Nanobody mutations at the surface of the thioesterase PaaI

The target is hydroxyphenylacetyl-CoA thioesterase PaaI from Ilumatobacter sp., possibly one domain of it: MHGRDPSAEAFGISVVDAGPGTATVEMRVAPWMCNGLGTCHGGVVFTLADSAMAFASNGGGEVAFAVAASVDLVAPASEGDVLRATATEQWSGGRTGLYDATVTRDDGSTVAVFRGRVRRTGATVLGTTVLEGDGS

The starting binder is a nanobody (VHH): QVKLEESGGGLVQAGGSLRLSCAASGRLFSNDIVGWFRQTPGKERELVAAILSIGGRTHYADSVKGRFTISRDNAKSTVYLQMNSLKPEDTAVYYCAALGVLGAPGYWGPGTQVTVSS

The predicted pose of the binder on its target:
Amino acid sequence: MHGRDPSAEAFGISVVDAGPGTATVEMRVAPWMCNGLGTCHGGVVFTLADSAMAFASNGGGEVAFAVAASVDLVAPASEGDVLRATATEQWSGGRTGLYDATVTRDDGSTVAVFRGRVRRTGATVLGTTVLEGDGS
Amino acid sequence: QVKLEESGGGLVQAGGSLRLSCAASGRLFSNDIVGWFRQTPGKERELVAAILSIGGRTHYADSVKGRFTISRDNAKSTVYLQMNSLKPEDTAVYYCAALGVLGAPGYWGPGTQVTVSS
């Protein structure tokens, strides 16, 4: 899918690691991401976890998109925190992939737990069909 | 192929207004975080305004609060930056960027020049 994402860098998200069905992304919580109390908006936390799933599910070049996702925000994140989201494929069948992701602070504490489902399209990035190319 | 394209830049006198548009081809913006950034030569890009997911939460840099308004038209897959009361220090190349969700990669546009004459 993509090894670098220049817009993710502008938003402060970097890919730490990625492999088949797994990816870790990292982000420092910037002031603009926070409410007036200095707490990172839950939507930003969700987007970080979703980005991890996107890298994990699209890392082989086949286009996949989320069809359902949920997040449980279990602790606040604050300005200056470094958040890490790791997504791992939990199940794959047909064109469906299920992913779990955990968002942690740099001290290892959990900020959020995420579950998502993707649908694989059978196409590569930019429209090439993956299934005929799988046999390499 | 999804691409972002900025438009609406140009030359304007101080105190004037411009409206920038950031249009996406081939994809809805509705869940993306979209930001407008600006850059002057030799400096890092700075975030000017952002619009978060559905619900329309917005953020502005202190230097533009009260003068700039970001908005989203999901039907047109377009994000706007209304820039009022422009100052010479607003002169920069303005870029839109989207942090893709739902399997989409993130995007930058190529940028549009805004020049504010004194």

The site spans the target's N-terminal loop and helix (Asp5 to Phe11), Trp32 and His41, a helix bearing Val44, Thr47 and Asp50, and a strand around Ala66. All three CDRs and some framework residues touch it. Numbering is sequential along each chain and follows no antibody scheme.

All structures and outcomes here are computed, and none is confirmed by experiment. Each candidate is made from, and compared with, the best design so far, called the template. Mutations are always in the binder.

1. What does L99G do in CDR3? The modelled interface deteriorates. Leu99 rests against target Ala8, Phe11, Ile13 and Thr47, whereas the glycine candidate has no reliable placement. Removing the side chain probably leaves this largely hydrophobic pocket empty.

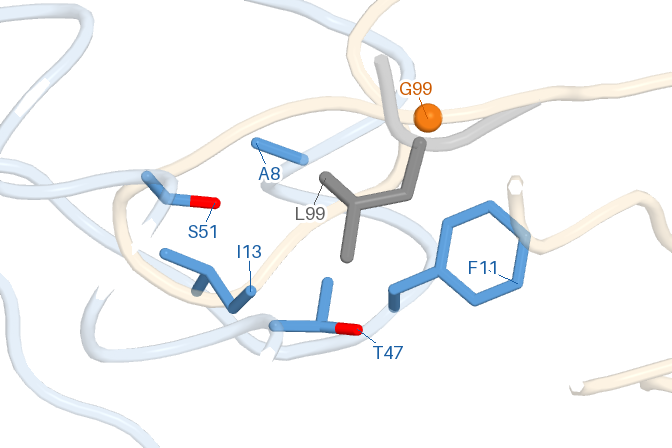
L99G overlaid on the template's pose near target Ala8, Phe11, Ile13 and Thr47, with the old side chain gray, the new residue orange and the target blue. Here and below, any dashes link polar atoms that lie close in one sampled model; the text goes by what most predictions agree on, which may be fewer bonds.

2. How do R57N in CDR2 and V101P in CDR3 fare together? The modelled interface improves, making this candidate the template. Arg57 hydrogen-bonds to target His41, while Asn57 only grazes His41 and Cys34. Val101 skims target Thr47 and Asp50, while Pro101 settles against Phe46. The new nonpolar contact may help, but neither mutation can be credited alone.

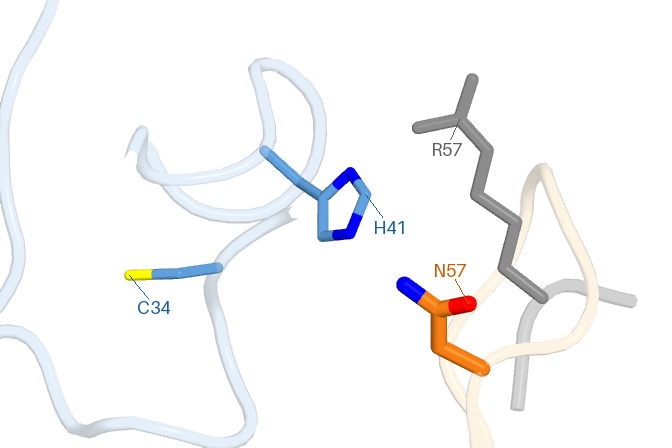
R57N beside target Cys34 and His41.

3. What follows from G100T in CDR3? The modelled interface is essentially unchanged, and the template stays. Gly100 brushes target Thr47, and threonine brushes Asp50 instead. Binder Leu102 gains contact with target Phe46, to no evident benefit.

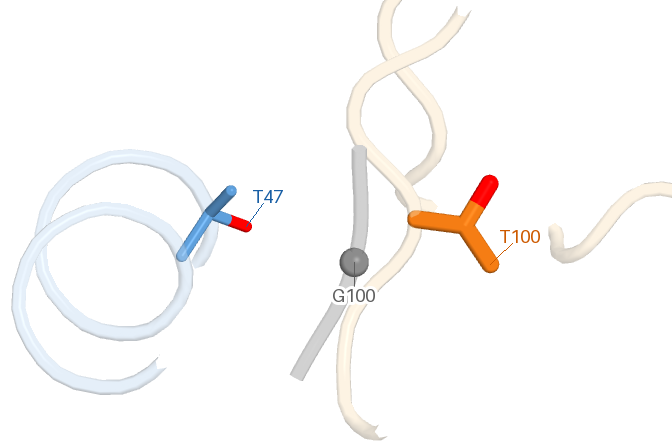
G100T next to target Thr47.

4. What happens with L102F in CDR3? The modelled interface improves, and the mutation is kept. Leu102 lies against target Ala69, while phenylalanine covers Ala66, Val67, Ala68 and Ala69. A broad ring plausibly suits this strand of small nonpolar residues, although binder Ile33 loses contact with target Val44.

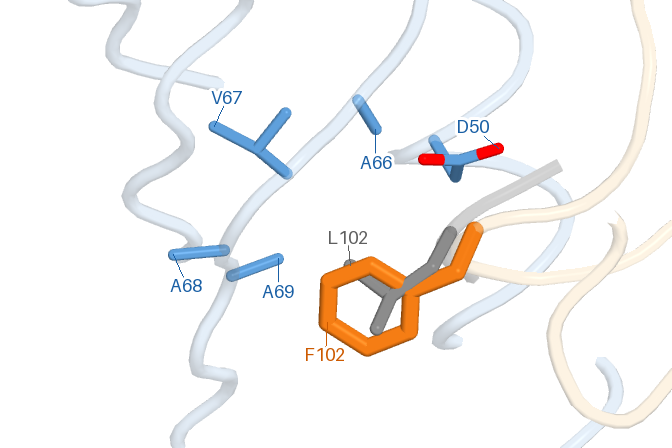
L102F with target Asp50 and Ala66 to Ala69.

5. Does D32E in CDR1 make a difference? The modelled interface improves, so Glu32 joins the template. Asp32 has no consistent contact, but glutamate reaches target Gly43 and Val44. With no salt bridge apparent, the gain probably comes from the extra methylene's reach.

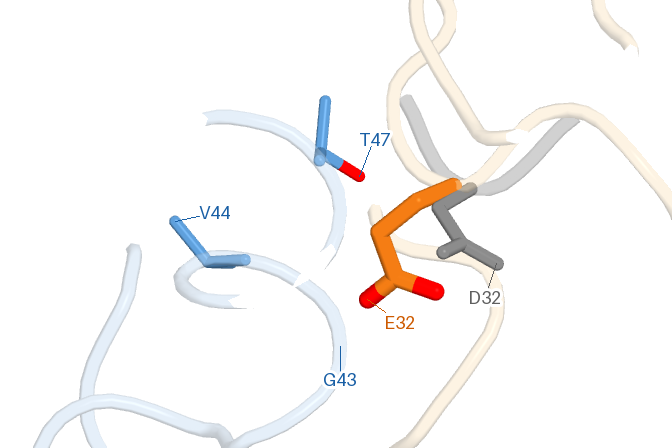
D32E near target Gly43, Val44 and Thr47.

6. What about E32Y at the same position? The modelled interface deteriorates sharply. Glu32 fits against target Gly43 and Val44, but with tyrosine the binding pose is uncertain. A rigid ring may be too bulky so close to the helix.

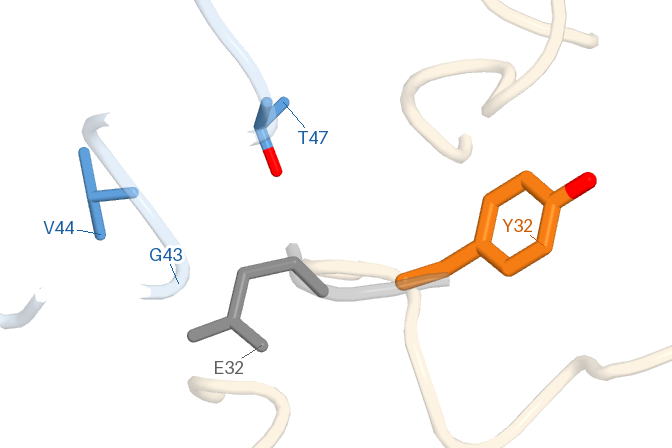
E32Y overlaid on the template's pose near target Gly43, Val44 and Thr47.

7. How does G106A play out in CDR3? The modelled interface deteriorates. The Gly106 backbone hydrogen-bonds with target Ser7, which alanine hardly touches. Even a methyl group seems to hinder the close approach or backbone shape that this bonding needs.

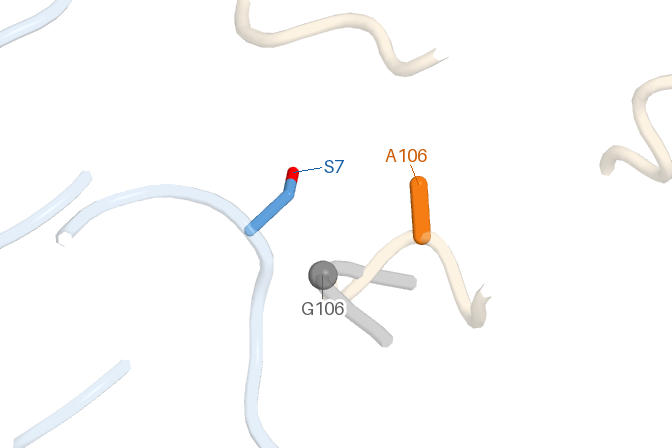
G106A beside target Ser7.

8. What comes of pairing I54V in CDR2 with P101L in CDR3? The modelled interface deteriorates greatly. In the template, Ile54 only skirts target His41 and Gly43, while Pro101 nestles against Phe46, Thr47 and Asp50. The candidate has no dependable pose. Losing proline's compact ring is a plausible cause, but the two effects cannot be separated.

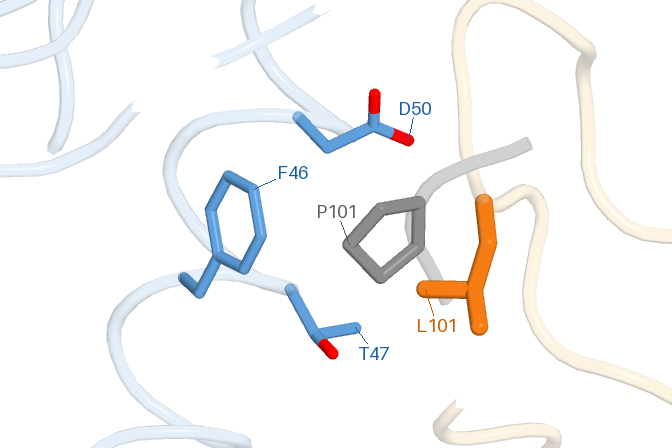
P101L overlaid on the template's pose near target Phe46, Thr47 and Asp50.

9. Where does G100Y lead? The modelled interface deteriorates severely. Gly100 lightly touches target Thr47 and Asp50, and the tyrosine candidate cannot be placed with confidence. Since threonine is tolerated here, there seems to be room for a small side chain but not a large ring.

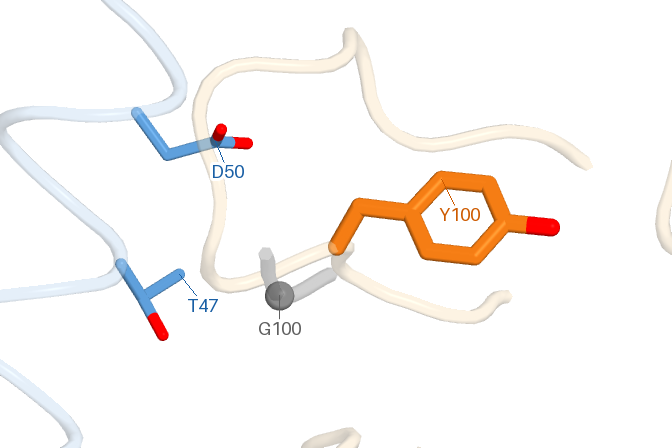
G100Y overlaid on the template's pose near target Thr47 and Asp50.

10. What is the effect of H59K in CDR2? The modelled interface deteriorates steeply. His59 leans on target Trp32, whereas lysine yields no trustworthy pose. A flat imidazole probably partners the indole better than a flexible, charged chain does.

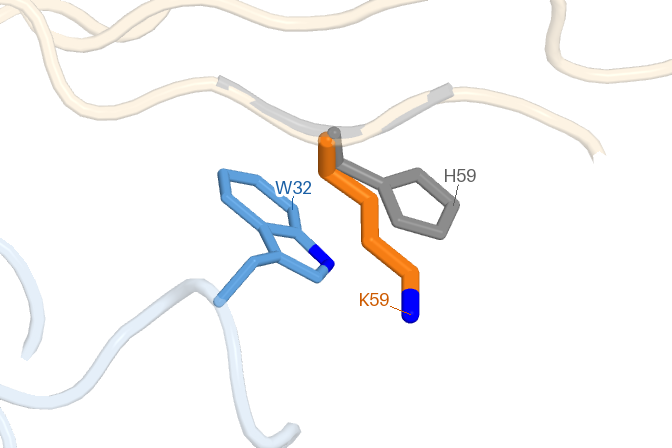
H59K overlaid on the template's pose beside target Trp32.

11. What happens when F102L restores leucine? The modelled interface holds about level, and Phe102 stays. Leucine now covers target Ala66, Val67 and Ala68, missing only Ala69. Phenylalanine's earlier advantage may therefore depend on the rest of the binder, which now includes Glu32.

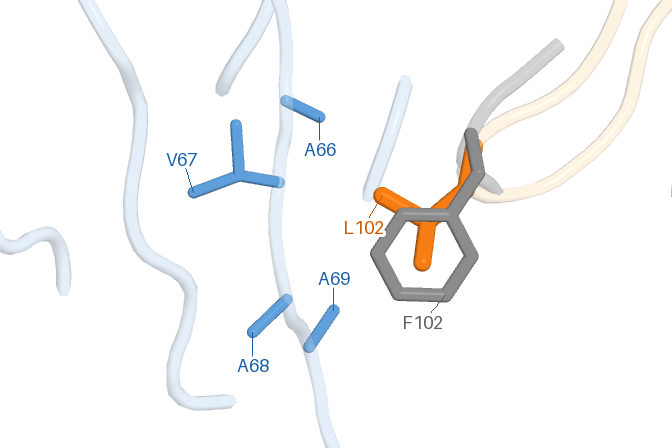
F102L along target Ala66 to Ala69.

12. How does the isomer swap L99I fare? The modelled interface deteriorates drastically. Leucine occupies the pocket of target Ala8, Phe11, Ile13 and Thr47, but isoleucine gives no credible pose. The two are equal in size, so branching next to the backbone is the likely difficulty.

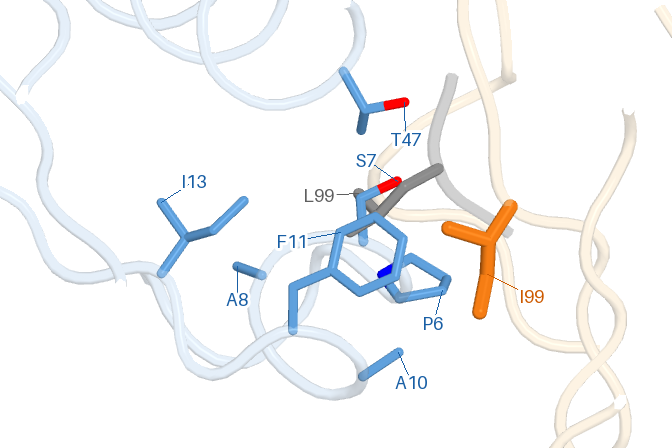
L99I among target Ser7, Ala8, Phe11, Ile13 and Thr47.

13. What does G106R bring? The modelled interface deteriorates heavily. Gly106 bonds to target Ser7 through its backbone, while arginine leaves the binder's position unresolved. Together with the alanine result, this suggests little tolerance for a side chain here.

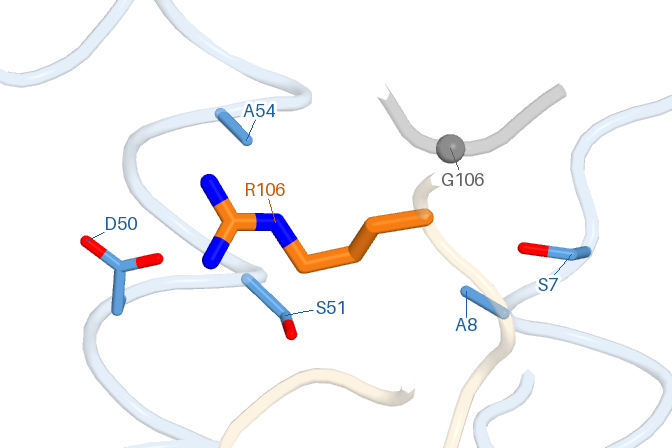
G106R overlaid on the template's pose near target Ser7, Ala8, Asp50, Ser51 and Ala54.

14. And what of L99Y? The modelled interface deteriorates. Tyrosine keeps leucine's contacts and adds a hydrogen bond to target Ser51. Binder Phe102 gains a backbone bond to target Asp50 but loses contact with Val67. These contacts do not readily explain the decline, though the pocket may simply fit leucine's shape best.

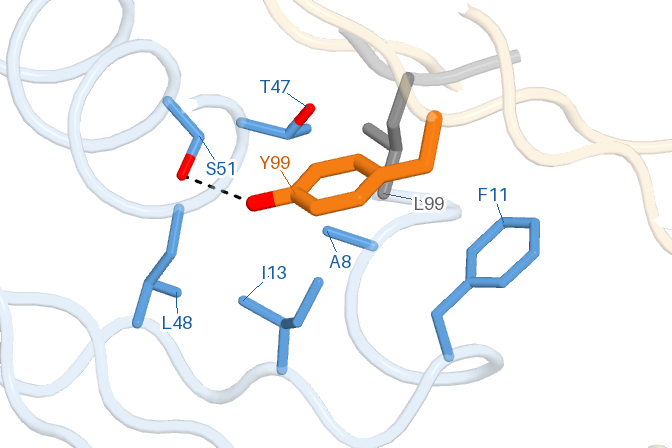
L99Y among target Ala8, Phe11, Ile13, Thr47 and Ser51.

15. How do E32D and N57K act in combination? The modelled interface deteriorates sharply. In the template, Glu32 touches target Gly43 and Val44, and Asn57 by now hydrogen-bonds to target His41 and the backbone of Trp32 and Cys34. The candidate finds no convincing pose. Both the shorter acid and the loss of asparagine's amide could contribute.

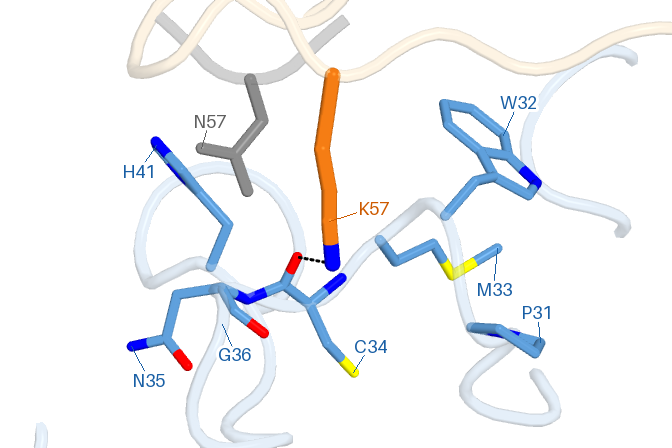
N57K near target Trp32, Cys34 and His41.

16. What results from P105G in CDR3? The modelled interface improves greatly, and this candidate becomes the template. Pro105 has no lasting contact, whereas Gly105 forms backbone-to-backbone hydrogen bonds with target Ser7 and Ala8. Glycine has the amide hydrogen that proline lacks, and its flexibility probably lets the loop resettle. The backbones of binder Ala98, Phe102 and Ala104 gain bonds to target Ser7, Asp50 and Arg4, respectively. In exchange, binder Gly106 gives up a bond to Ser7, Pro101 its contact with Asp50, and Phe102 its contact with Val67.

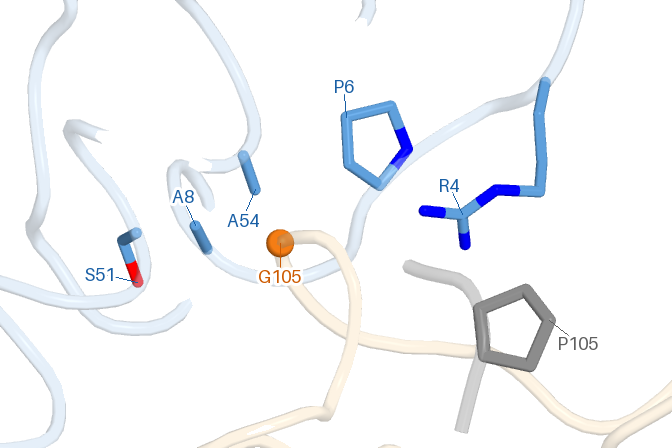
P105G with the earlier binder overlaid on the new pose, near target Arg4, Pro6, Ala8, Ser51 and Ala54.

17. How does A97V in CDR3 turn out? The modelled interface deteriorates badly. Ala97 sits against target Phe11, and valine touches Ser7 as well. Binder Asn57, Leu99 and Gly106 gain contacts, but Gly105 loses its bonds with target Ser7 and Ala8, and Ala104 its bond to Arg4. The added bulk appears to push the loop out of that arrangement.

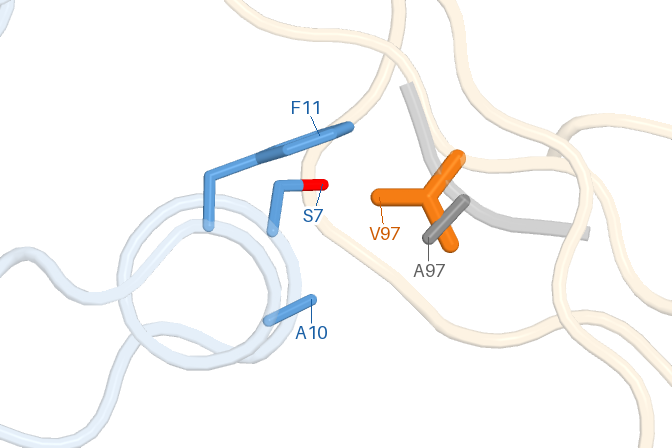
A97V beside target Ser7, Ala10 and Phe11.

The best design carries D32E, R57N, V101P, L102F and P105G, and its confidently modelled interface improves greatly on the starting one: QVKLEESGGGLVQAGGSLRLSCAASGRLFSNEIVGWFRQTPGKERELVAAILSIGGNTHYADSVKGRFTISRDNAKSTVYLQMNSLKPEDTAVYYCAALGPFGAGGYWGPGTQVTVSS

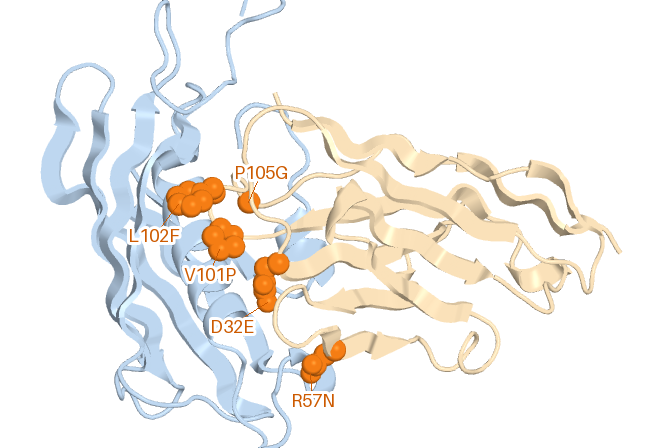
The final complex, with the target pale blue, the binder pale orange and side chains that differ from the start as orange spheres.

The predictions favor a binder whose CDR3 backbone can hydrogen-bond closely with target Arg4, Ser7 and Ala8. That calls for glycine at binder positions 105 and 106 and a small alanine at 97. Binder Leu99 should fill the pocket beside target Phe11, where glycine, isoleucine and tyrosine all do worse. Framework Phe37 and Trp108 add packing on the same N-terminal helix, and Arg45 forms a salt bridge with target Asp5.

Elsewhere, the predictions favor binder His59 against target Trp32, Glu32 reaching target Gly43, and phenylalanine or leucine at 102 over the alanine-rich strand. Binder Asn57, bonded to the target backbone at Trp32 and Cys34, and Pro101, resting on target Phe46 and Thr47, belong to the favored set, though neither is tested alone. They disfavor tyrosine at binder positions 32 and 100, lysine at 59, and added bulk at 97 or 106, even when it brings new contacts.